Biochemist: The starting design is a nanobody against a response regulator, or possibly one domain of it, from an unclassified Catenovulum.

The target is: MNVLIVDDNTSVLNALEKKLISNKHQVTCAENGLAALSLVQDTQFDFIITDYKMPFMDGIKLIENLLADINIQPHQILLLSTDTSQALEFKVNQLNVQCLAKPVSAEKVVESMVHSYTFQAA

The nanobody is: QVKLEESGGGLVQAGGSLRLSCAASGSLSSIYSMGWFRQAPGKEREFVADIRWNDDSTYYADSVKGRFTIYRDNYKNTVYLQMNSLKPEDTAVYYCNADTRDGTEDYWGQGTQVTVSS

The two are predicted to dock like this:
């Protein structure tokens, strides 16, 4: 798959990138939501993995823009977050996107991406 | 620590308007977003709206879009919820909530009652 990963933490980007490449995916990285929005204008991605709390544009606002303006479906998006708030839980449910709680292994992220992409979320 | 104090609740006729206020004090730099939940008798607490601290980006529950507006004052320590076109189903205790940048816990106010009569 052609995968975009969005996270302001370069260590997280590097770890996810390595795991995705080892699983034969093509990877593009962005350090924030605004950079990610610029990339999706020029490239169609099969899947987007994004962090929640990032400078400039956070993951929830990014997902809203992706679903409104880009031909991508909720099952092609995975949100990663350390946040356990009820506000985030409501937002991911309203947007119908899968969220994984950090800490999470790169292996689990890749498994969840493949599972979500293969099956339409309800 | 962040402390939250709601005000502005009350009784209003259907179709009317109310403005809720939430004043934040304490470690304000730790706040990521502030907003509102509500809980009607016998129901689960539900999200209403919030506003992000650094850029005032807003998010609304679908049930209130177009009727409710969340905003901050110029000093950034108070969040308001302007509630227009109120319906009896908006009757609930409204709780102010703050999410922190590290995401470990939320802070909650004690709640303010909003009652919309038909």

How does it sit?

Structural biologist: Every structure and binding change here is computed, not measured. Numbering runs sequentially along each chain, without an antibody scheme.

The nanobody's framework residues Phe37 and Phe47 lie against the target helix bearing Ala87 and Phe90. In CDR2, Asp50 and Arg52 form salt bridges with target Lys91 and Asp58 respectively, while Tyr59 rests across two helices. Tyr32 in CDR1 and part of CDR3 meet the target loop around Lys53.

Biochemist: Give me a verdict on the first step, p.Asp106Lys: tighter, looser or the same?

Structural biologist: Far looser, by prediction, so the starting design remains the incumbent, our best so far. Asp106 in CDR3 lies against target Ser85, and the lysine variant cannot be placed reliably. A long, positive side chain may be unwelcome there, though that modest contact hardly explains so large a loss.

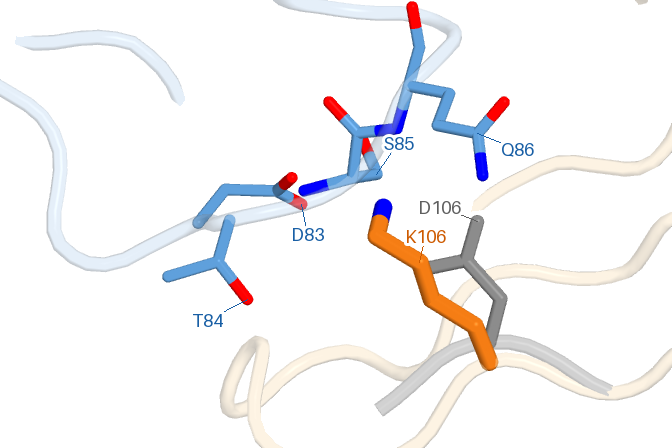
The p.Asp106Lys replacement is overlaid on the earlier pose, with the old side chain gray, the new one orange and target Asp83 to Gln86 blue. In every panel, a dashed line is a polar contact in that particular model; the text counts only contacts that most of the models share.

Biochemist: How's binding affected by p.Met34Val?

Structural biologist: Positively, in the prediction, and this becomes the incumbent. Neither side chain at this CDR1 position keeps contact with the target, but binder Tyr59 now reaches target Leu95. Position 34 usually faces the nanobody's core, so the smaller, branched valine may act indirectly by adjusting the loops.

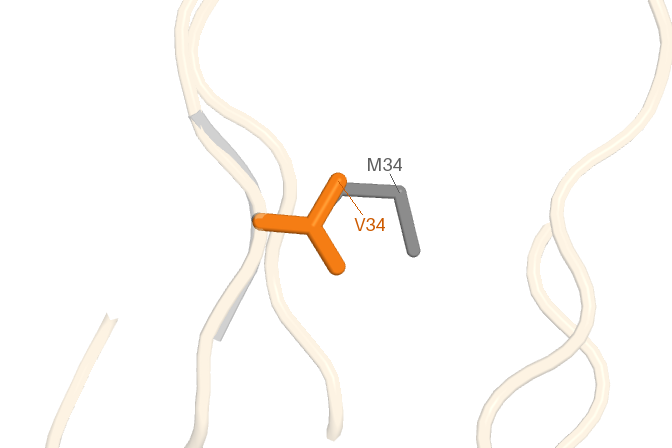
The p.Met34Val replacement is shown with no target residue near enough to draw.

Biochemist: What's your best estimate: does p.Asp99Glu/p.Asp102Arg strengthen, weaken or preserve binding?

Structural biologist: It roughly preserves predicted binding, so the incumbent stays. In CDR3, Glu99 retains the salt bridge to target Lys53 and adds a hydrogen bond to Ser85, but remains near the target's like-charged Asp83. Arg102 gives up only a glancing touch on target Lys53 and Thr82.

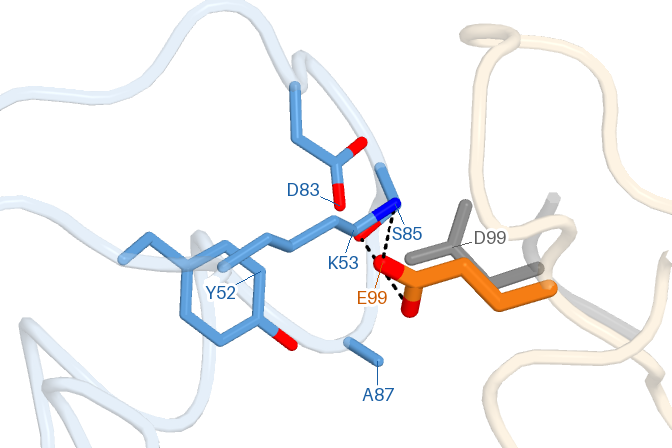
The p.Asp99Glu replacement appears beside target Lys53, Asp83 and Ser85.

Biochemist: Does p.Tyr32Asp/p.Asp99Ser/p.Thr100Asn/p.Asp106Thr show enhanced affinity over the incumbent?

Structural biologist: No, predicted affinity is greatly diminished, and no dependable arrangement emerges. Binder Tyr32 leans on target Lys53 and hydrogen-bonds to Asp58, which an aspartate could repel. Serine also removes the charge that binder Asp99 offers Lys53. The other replacements alter neighbours of target Lys53 and Ser85, so blame cannot be assigned.

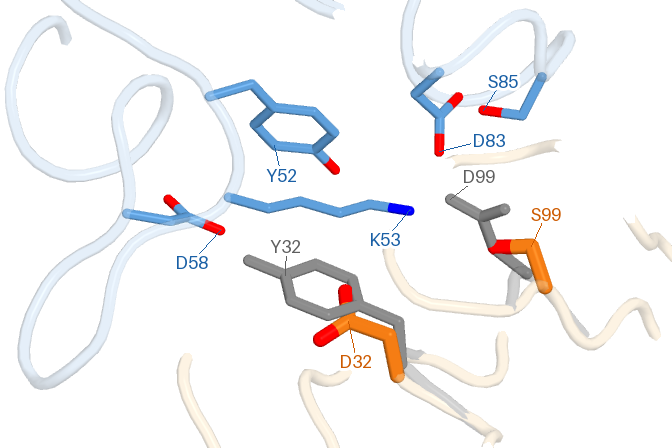
The p.Tyr32Asp/p.Asp99Ser replacements are overlaid on the earlier pose near target Lys53, Asp58 and Asp83.

Biochemist: How does p.Tyr32Gln/p.Ser57Trp compare with the incumbent in affinity?

Structural biologist: It falls far short in the prediction, with its placement uncertain. Glutamine lacks the ring that Tyr32 lays against target Lys53, and tryptophan adds bulk in CDR2 where Ser57 only grazes target Lys61. Either could be responsible.

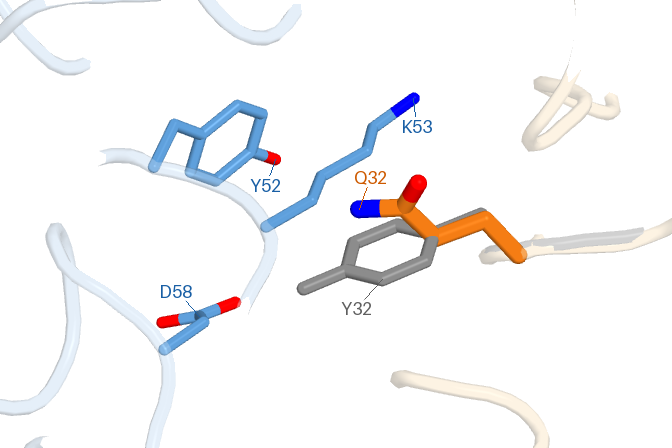
The p.Tyr32Gln replacement is overlaid on the earlier pose beside target Tyr52, Lys53 and Asp58.

Biochemist: Your verdict on p.Asp99His/p.Arg101Asp/p.Asp102Trp/p.Gly103Gln: tighter, looser or the same?

Structural biologist: Looser, as modelled. Within CDR3, His99 hydrogen-bonds to target Lys53 and Asp83 but forfeits the salt bridge, and Gln103 loses glycine's backbone hydrogen bond to target Thr84. Asp101 keeps its backbone bond to Lys53, while Trp102 finds no lasting partner. Binder Tyr59 also leaves target Leu95. Together, the losses seem to outweigh the new bonds.

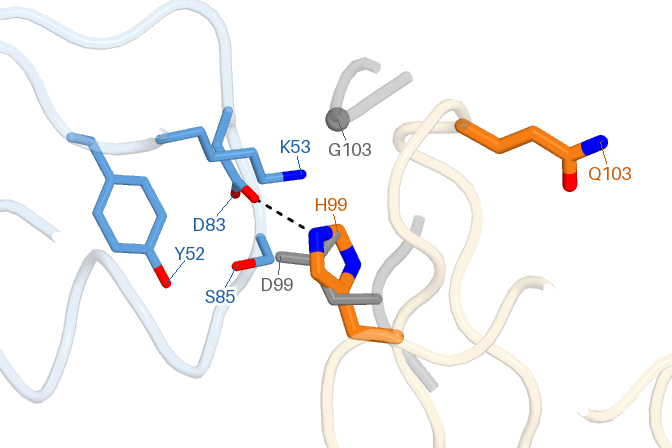
The p.Asp99His/p.Gly103Gln replacements appear with target Lys53, Asp83 and Ser85.

Biochemist: How's binding affected by p.Asp50Arg/p.Tyr59Val?

Structural biologist: Very negatively, by prediction, leaving no trustworthy pose. Arginine puts a positive charge where Asp50 pairs with target Lys91. Valine is probably too short to span target Ile60, Glu64, Lys91 and Leu95 as Tyr59 does, and its side chain cannot hydrogen-bond to Gln94.

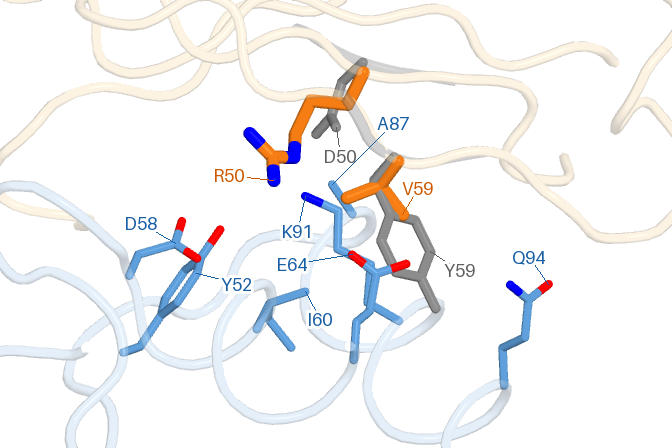
The p.Asp50Arg/p.Tyr59Val replacements are overlaid on the earlier pose near target Ile60, Glu64, Lys91 and Gln94.

Biochemist: Would you estimate that p.Asp99Glu/p.Arg101Trp strengthens, weakens or preserves binding?

Structural biologist: It strengthens it, by the computed estimate, and both replacements join Val34 in the incumbent. Trp101 exchanges a backbone hydrogen bond to target Lys53 for packing against Lys53 and Met54, whose long side chains suit a broad ring. Glu99 trades the Lys53 salt bridge for a hydrogen bond to target Ser85, still near Asp83. Binder Tyr32 and Tyr59 also settle against target Asp58 and Gln94 respectively. Neither replacement can be credited alone.

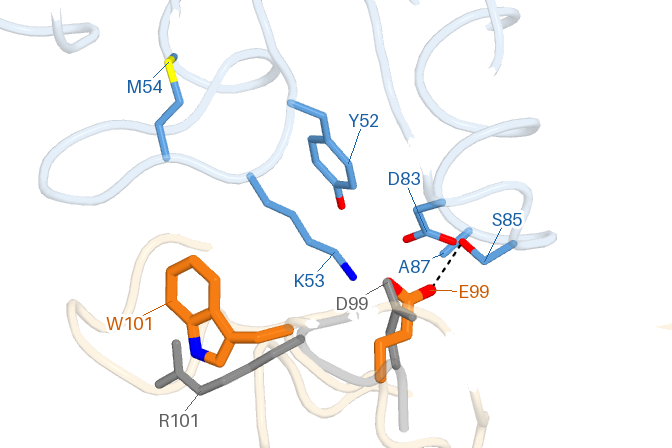
The p.Asp99Glu/p.Arg101Trp replacements appear with target Lys53, Met54, Asp83 and Ser85.

Biochemist: Does p.Tyr59Asp enhance affinity over this incumbent?

Structural biologist: No, modelled affinity is sharply diminished. The tyrosine covers target Ile60, Glu64, Phe90, Lys91, Gln94 and Leu95. Aspartate rests only on Lys91, gaining a salt bridge but bringing its charge near Glu64, and binder Asp62 loses a hydrogen bond to Gln94. An ion pair apparently cannot replace that broad coverage.

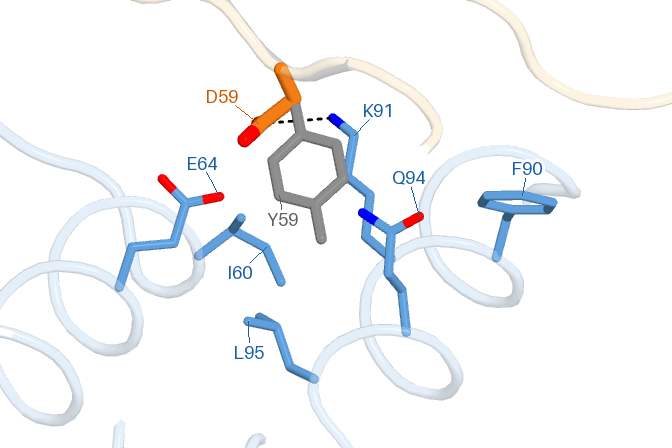
The p.Tyr59Asp replacement is shown among target Ile60, Glu64, Lys91 and Gln94.

Biochemist: How does p.Tyr59Ser/p.Gly103Tyr measure up to the incumbent?

Structural biologist: It falls far short in predicted affinity. Ser59 touches only target Lys91, and binder Asp62 again loses its bond to target Gln94. Tyr103 does gain packing against target Lys53, Thr82 and Asp83, with a hydrogen bond to Thr82, while binder Arg45 and Glu99 link to target Gln86 and Lys53. These gains seem unable to offset the missing ring.

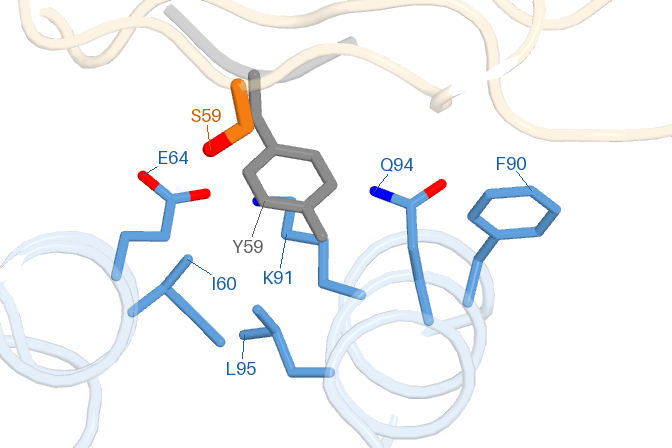
The p.Tyr59Ser replacement is shown among target Ile60, Phe90, Lys91 and Leu95.

Biochemist: Tighter, looser or the same for p.Asn54Asp/p.Asp55Tyr/p.Trp101Arg/p.Asp106Ser?

Structural biologist: Tighter, by prediction, and this step supplies the new incumbent. In CDR2, Tyr55 lies against target Phe56, which aspartate only brushes. The restored Arg101 swaps tryptophan's packing for the backbone bond to target Lys53, while Asp54 and Ser106 have no regular partners. Binder Arg45 and Thr58 gain hydrogen bonds to target Gln86 and Lys61, although binder Tyr32 and Tyr59 lose some packing. The aromatic pairing is a plausible contributor, but it isn't isolated.

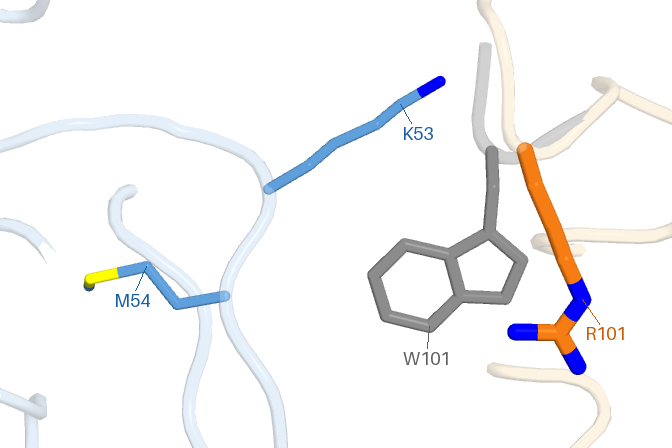
The p.Trp101Arg replacement appears beside target Lys53 and Met54.

Biochemist: How does p.Arg52Lys affect binding?

Structural biologist: Negatively, as computed. Lysine keeps the salt bridge to target Asp58, but its charge sits close to target Lys91. I infer that arginine's longer reach and more dispersed charge suit this spot better.

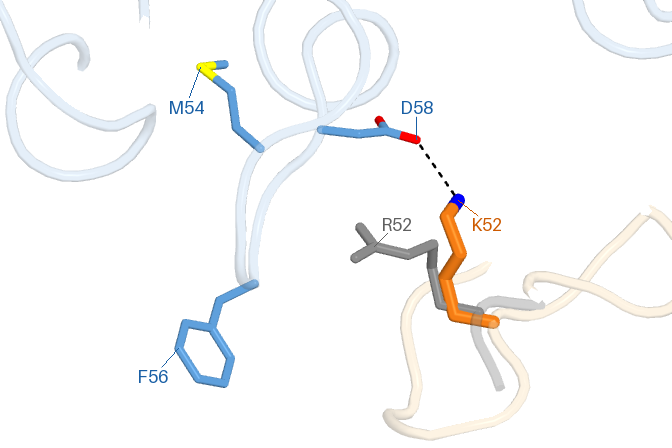
The p.Arg52Lys replacement appears with target Met54, Phe56 and Asp58.

Biochemist: By your estimate, does p.Asp50Arg/p.Tyr55Ile strengthen, weaken or preserve binding?

Structural biologist: It greatly weakens predicted binding, and the nanobody has no clear placement. Arg50 would confront target Lys91 with a like charge in place of a salt bridge, while Ile55 removes the aromatic partner of target Phe56. Both may contribute.

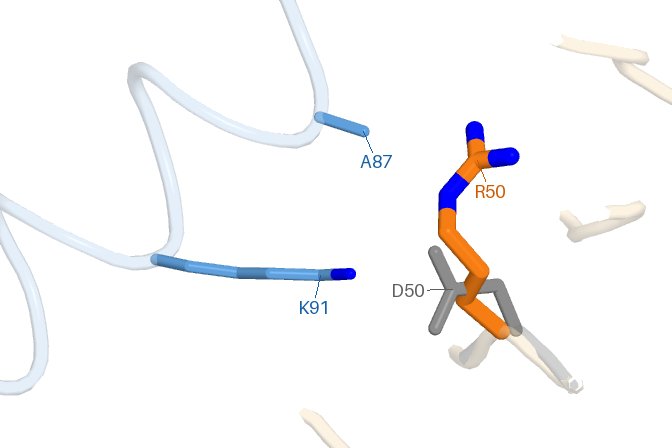
The p.Asp50Arg replacement is overlaid on the earlier pose beside target Ala87 and Lys91.

Biochemist: Is affinity enhanced in p.Asp50Glu/p.Arg52His/p.Glu99Asn/p.Asp102Glu?

Structural biologist: No, it is predicted to be much diminished, and the new contacts are too uncertain to read. Glu50 keeps the charge facing target Lys91 but lengthens the side chain, and the mostly neutral His52 probably cannot sustain the salt bridge to target Asp58. The CDR3 replacements, beside target Ser85 and Lys53, further cloud the cause.

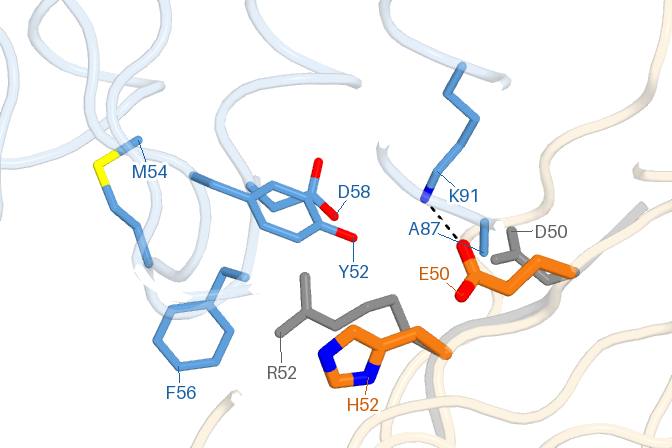
The p.Asp50Glu/p.Arg52His replacements appear with target Phe56, Asp58 and Lys91.

Biochemist: How does p.Thr58Gly compare with the incumbent?

Structural biologist: It matches closely in predicted affinity and isn't carried forward. This CDR2 position hydrogen-bonds to target Lys61 through its backbone, which glycine does too, so the side chain appears dispensable.

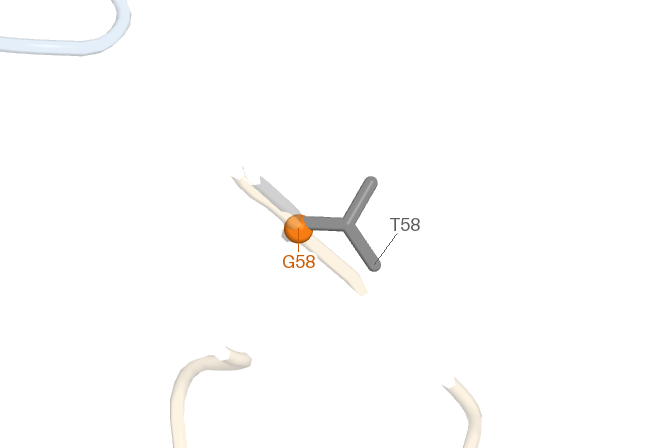
The p.Thr58Gly replacement is shown without any target residue close enough to draw.

Biochemist: And the verdict on p.Tyr59Val alone?

Structural biologist: Far looser, as modelled, with no convincing pose. This replacement is therefore damaging even without the Arg50 that accompanies it earlier. Hydrophobicity alone seems insufficient: tyrosine reaches from target Ile60 to Leu95 and also hydrogen-bonds to Gln94.

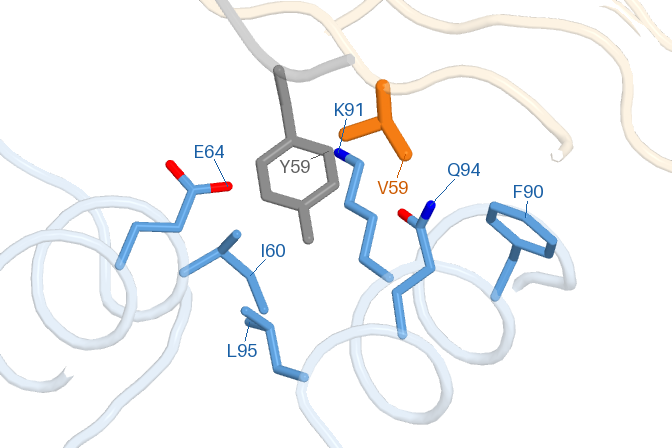
The p.Tyr59Val replacement is shown among target Ile60, Lys91, Gln94 and Leu95.

Biochemist: How's binding affected by p.Asp50Arg/p.Thr58Glu/p.Arg101Asn/p.Asp102Asn?

Structural biologist: Very negatively, in the prediction, and the arrangement is unresolved. In the incumbent, Thr58 and Arg101 bond to the target through their backbones, and Asp102 merely skims target Lys53. That makes the charge reversal opposite target Lys91 the likeliest cause, though unproven.

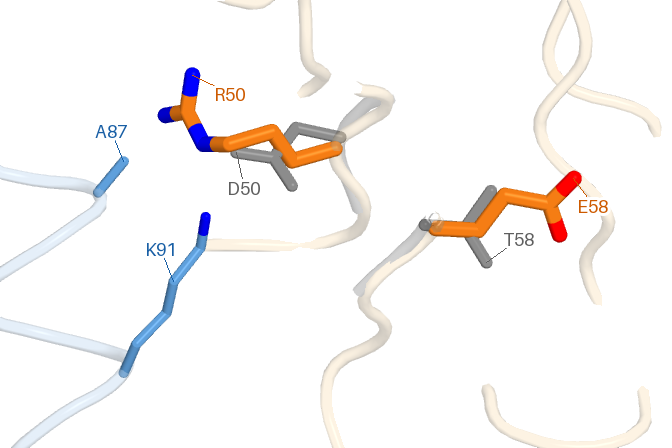
The p.Asp50Arg/p.Thr58Glu replacements are overlaid on the earlier pose with target Ala87 and Lys91.

Biochemist: Do you expect p.Asp50Arg/p.Arg52Met to strengthen, weaken or preserve binding?

Structural biologist: It weakens it severely, by the computed estimate, with no reliable placement. The replacements remove the charge partners of target Lys91 and Asp58 together, and an arginine at binder position 50 apparently cannot stand in for the one at 52.

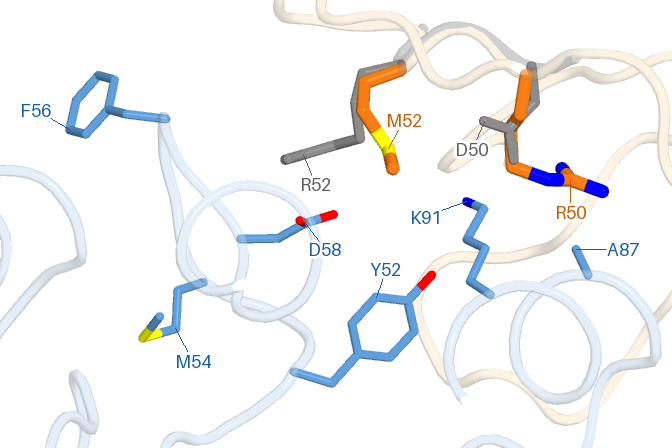
The p.Asp50Arg/p.Arg52Met replacements are overlaid on the earlier pose near target Asp58 and Lys91.

Biochemist: Does p.Tyr32His/p.Arg52Asn/p.Tyr55Glu/p.Arg101Ser show enhanced affinity?

Structural biologist: No, expected affinity is greatly diminished, and the pose is uncertain. Binder Tyr32 and Arg52 both hold target Asp58, and shorter replacements may release it. Glu55 offers target Phe56 a charge in place of a ring. Ser101 could in principle keep the backbone bond to target Lys53, but the effects cannot be separated.

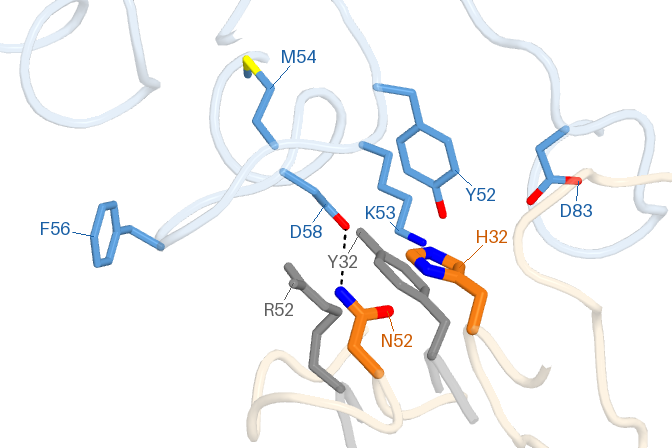
The p.Tyr32His/p.Arg52Asn replacements appear with target Lys53, Phe56 and Asp58.

Biochemist: Which design is best overall?

Structural biologist: The incumbent carrying p.Met34Val/p.Asn54Asp/p.Asp55Tyr/p.Asp99Glu/p.Asp106Ser. It is predicted to bind far better than the start, with a confidently modelled interface that also includes a salt bridge from framework Lys65 to target Glu64.

Its sequence is: QVKLEESGGGLVQAGGSLRLSCAASGSLSSIYSVGWFRQAPGKEREFVADIRWDYDSTYYADSVKGRFTIYRDNYKNTVYLQMNSLKPEDTAVYYCNAETRDGTESYWGQGTQVTVSS

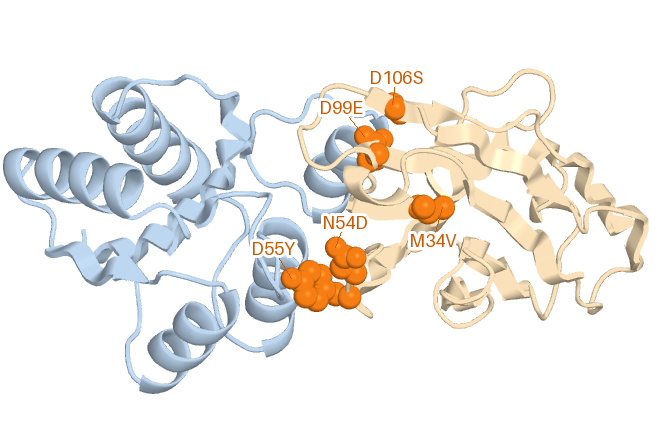
The final complex shows the target in pale blue and the binder in pale orange, with side chains that differ from the start as orange spheres.

Biochemist: So what does this target want from a binder?

Structural biologist: The predictions most clearly favor tyrosine at binder position 59, spanning the target's helices and bonding to Gln94. Small substitutes fare badly, whether acidic, polar or hydrophobic. They also favor Arg52 opposite target Asp58, where even lysine falls short. Binder Asp50 opposite target Lys91, and binder Tyr32 beside target Lys53 and Asp58, look important too, although neither is replaced alone. Framework Phe37 and Phe47 provide a hydrophobic face throughout.

The favored design adds valine at binder position 34 and, within combined steps, Tyr55 against target Phe56 and Glu99 against target Ser85. Binder positions 58 and 101, which bond through the backbone, allow more freedom. The predictions argue against a positive charge at binder position 106 and probably 50, and against sacrificing the CDR2 anchors for extra CDR3 contacts.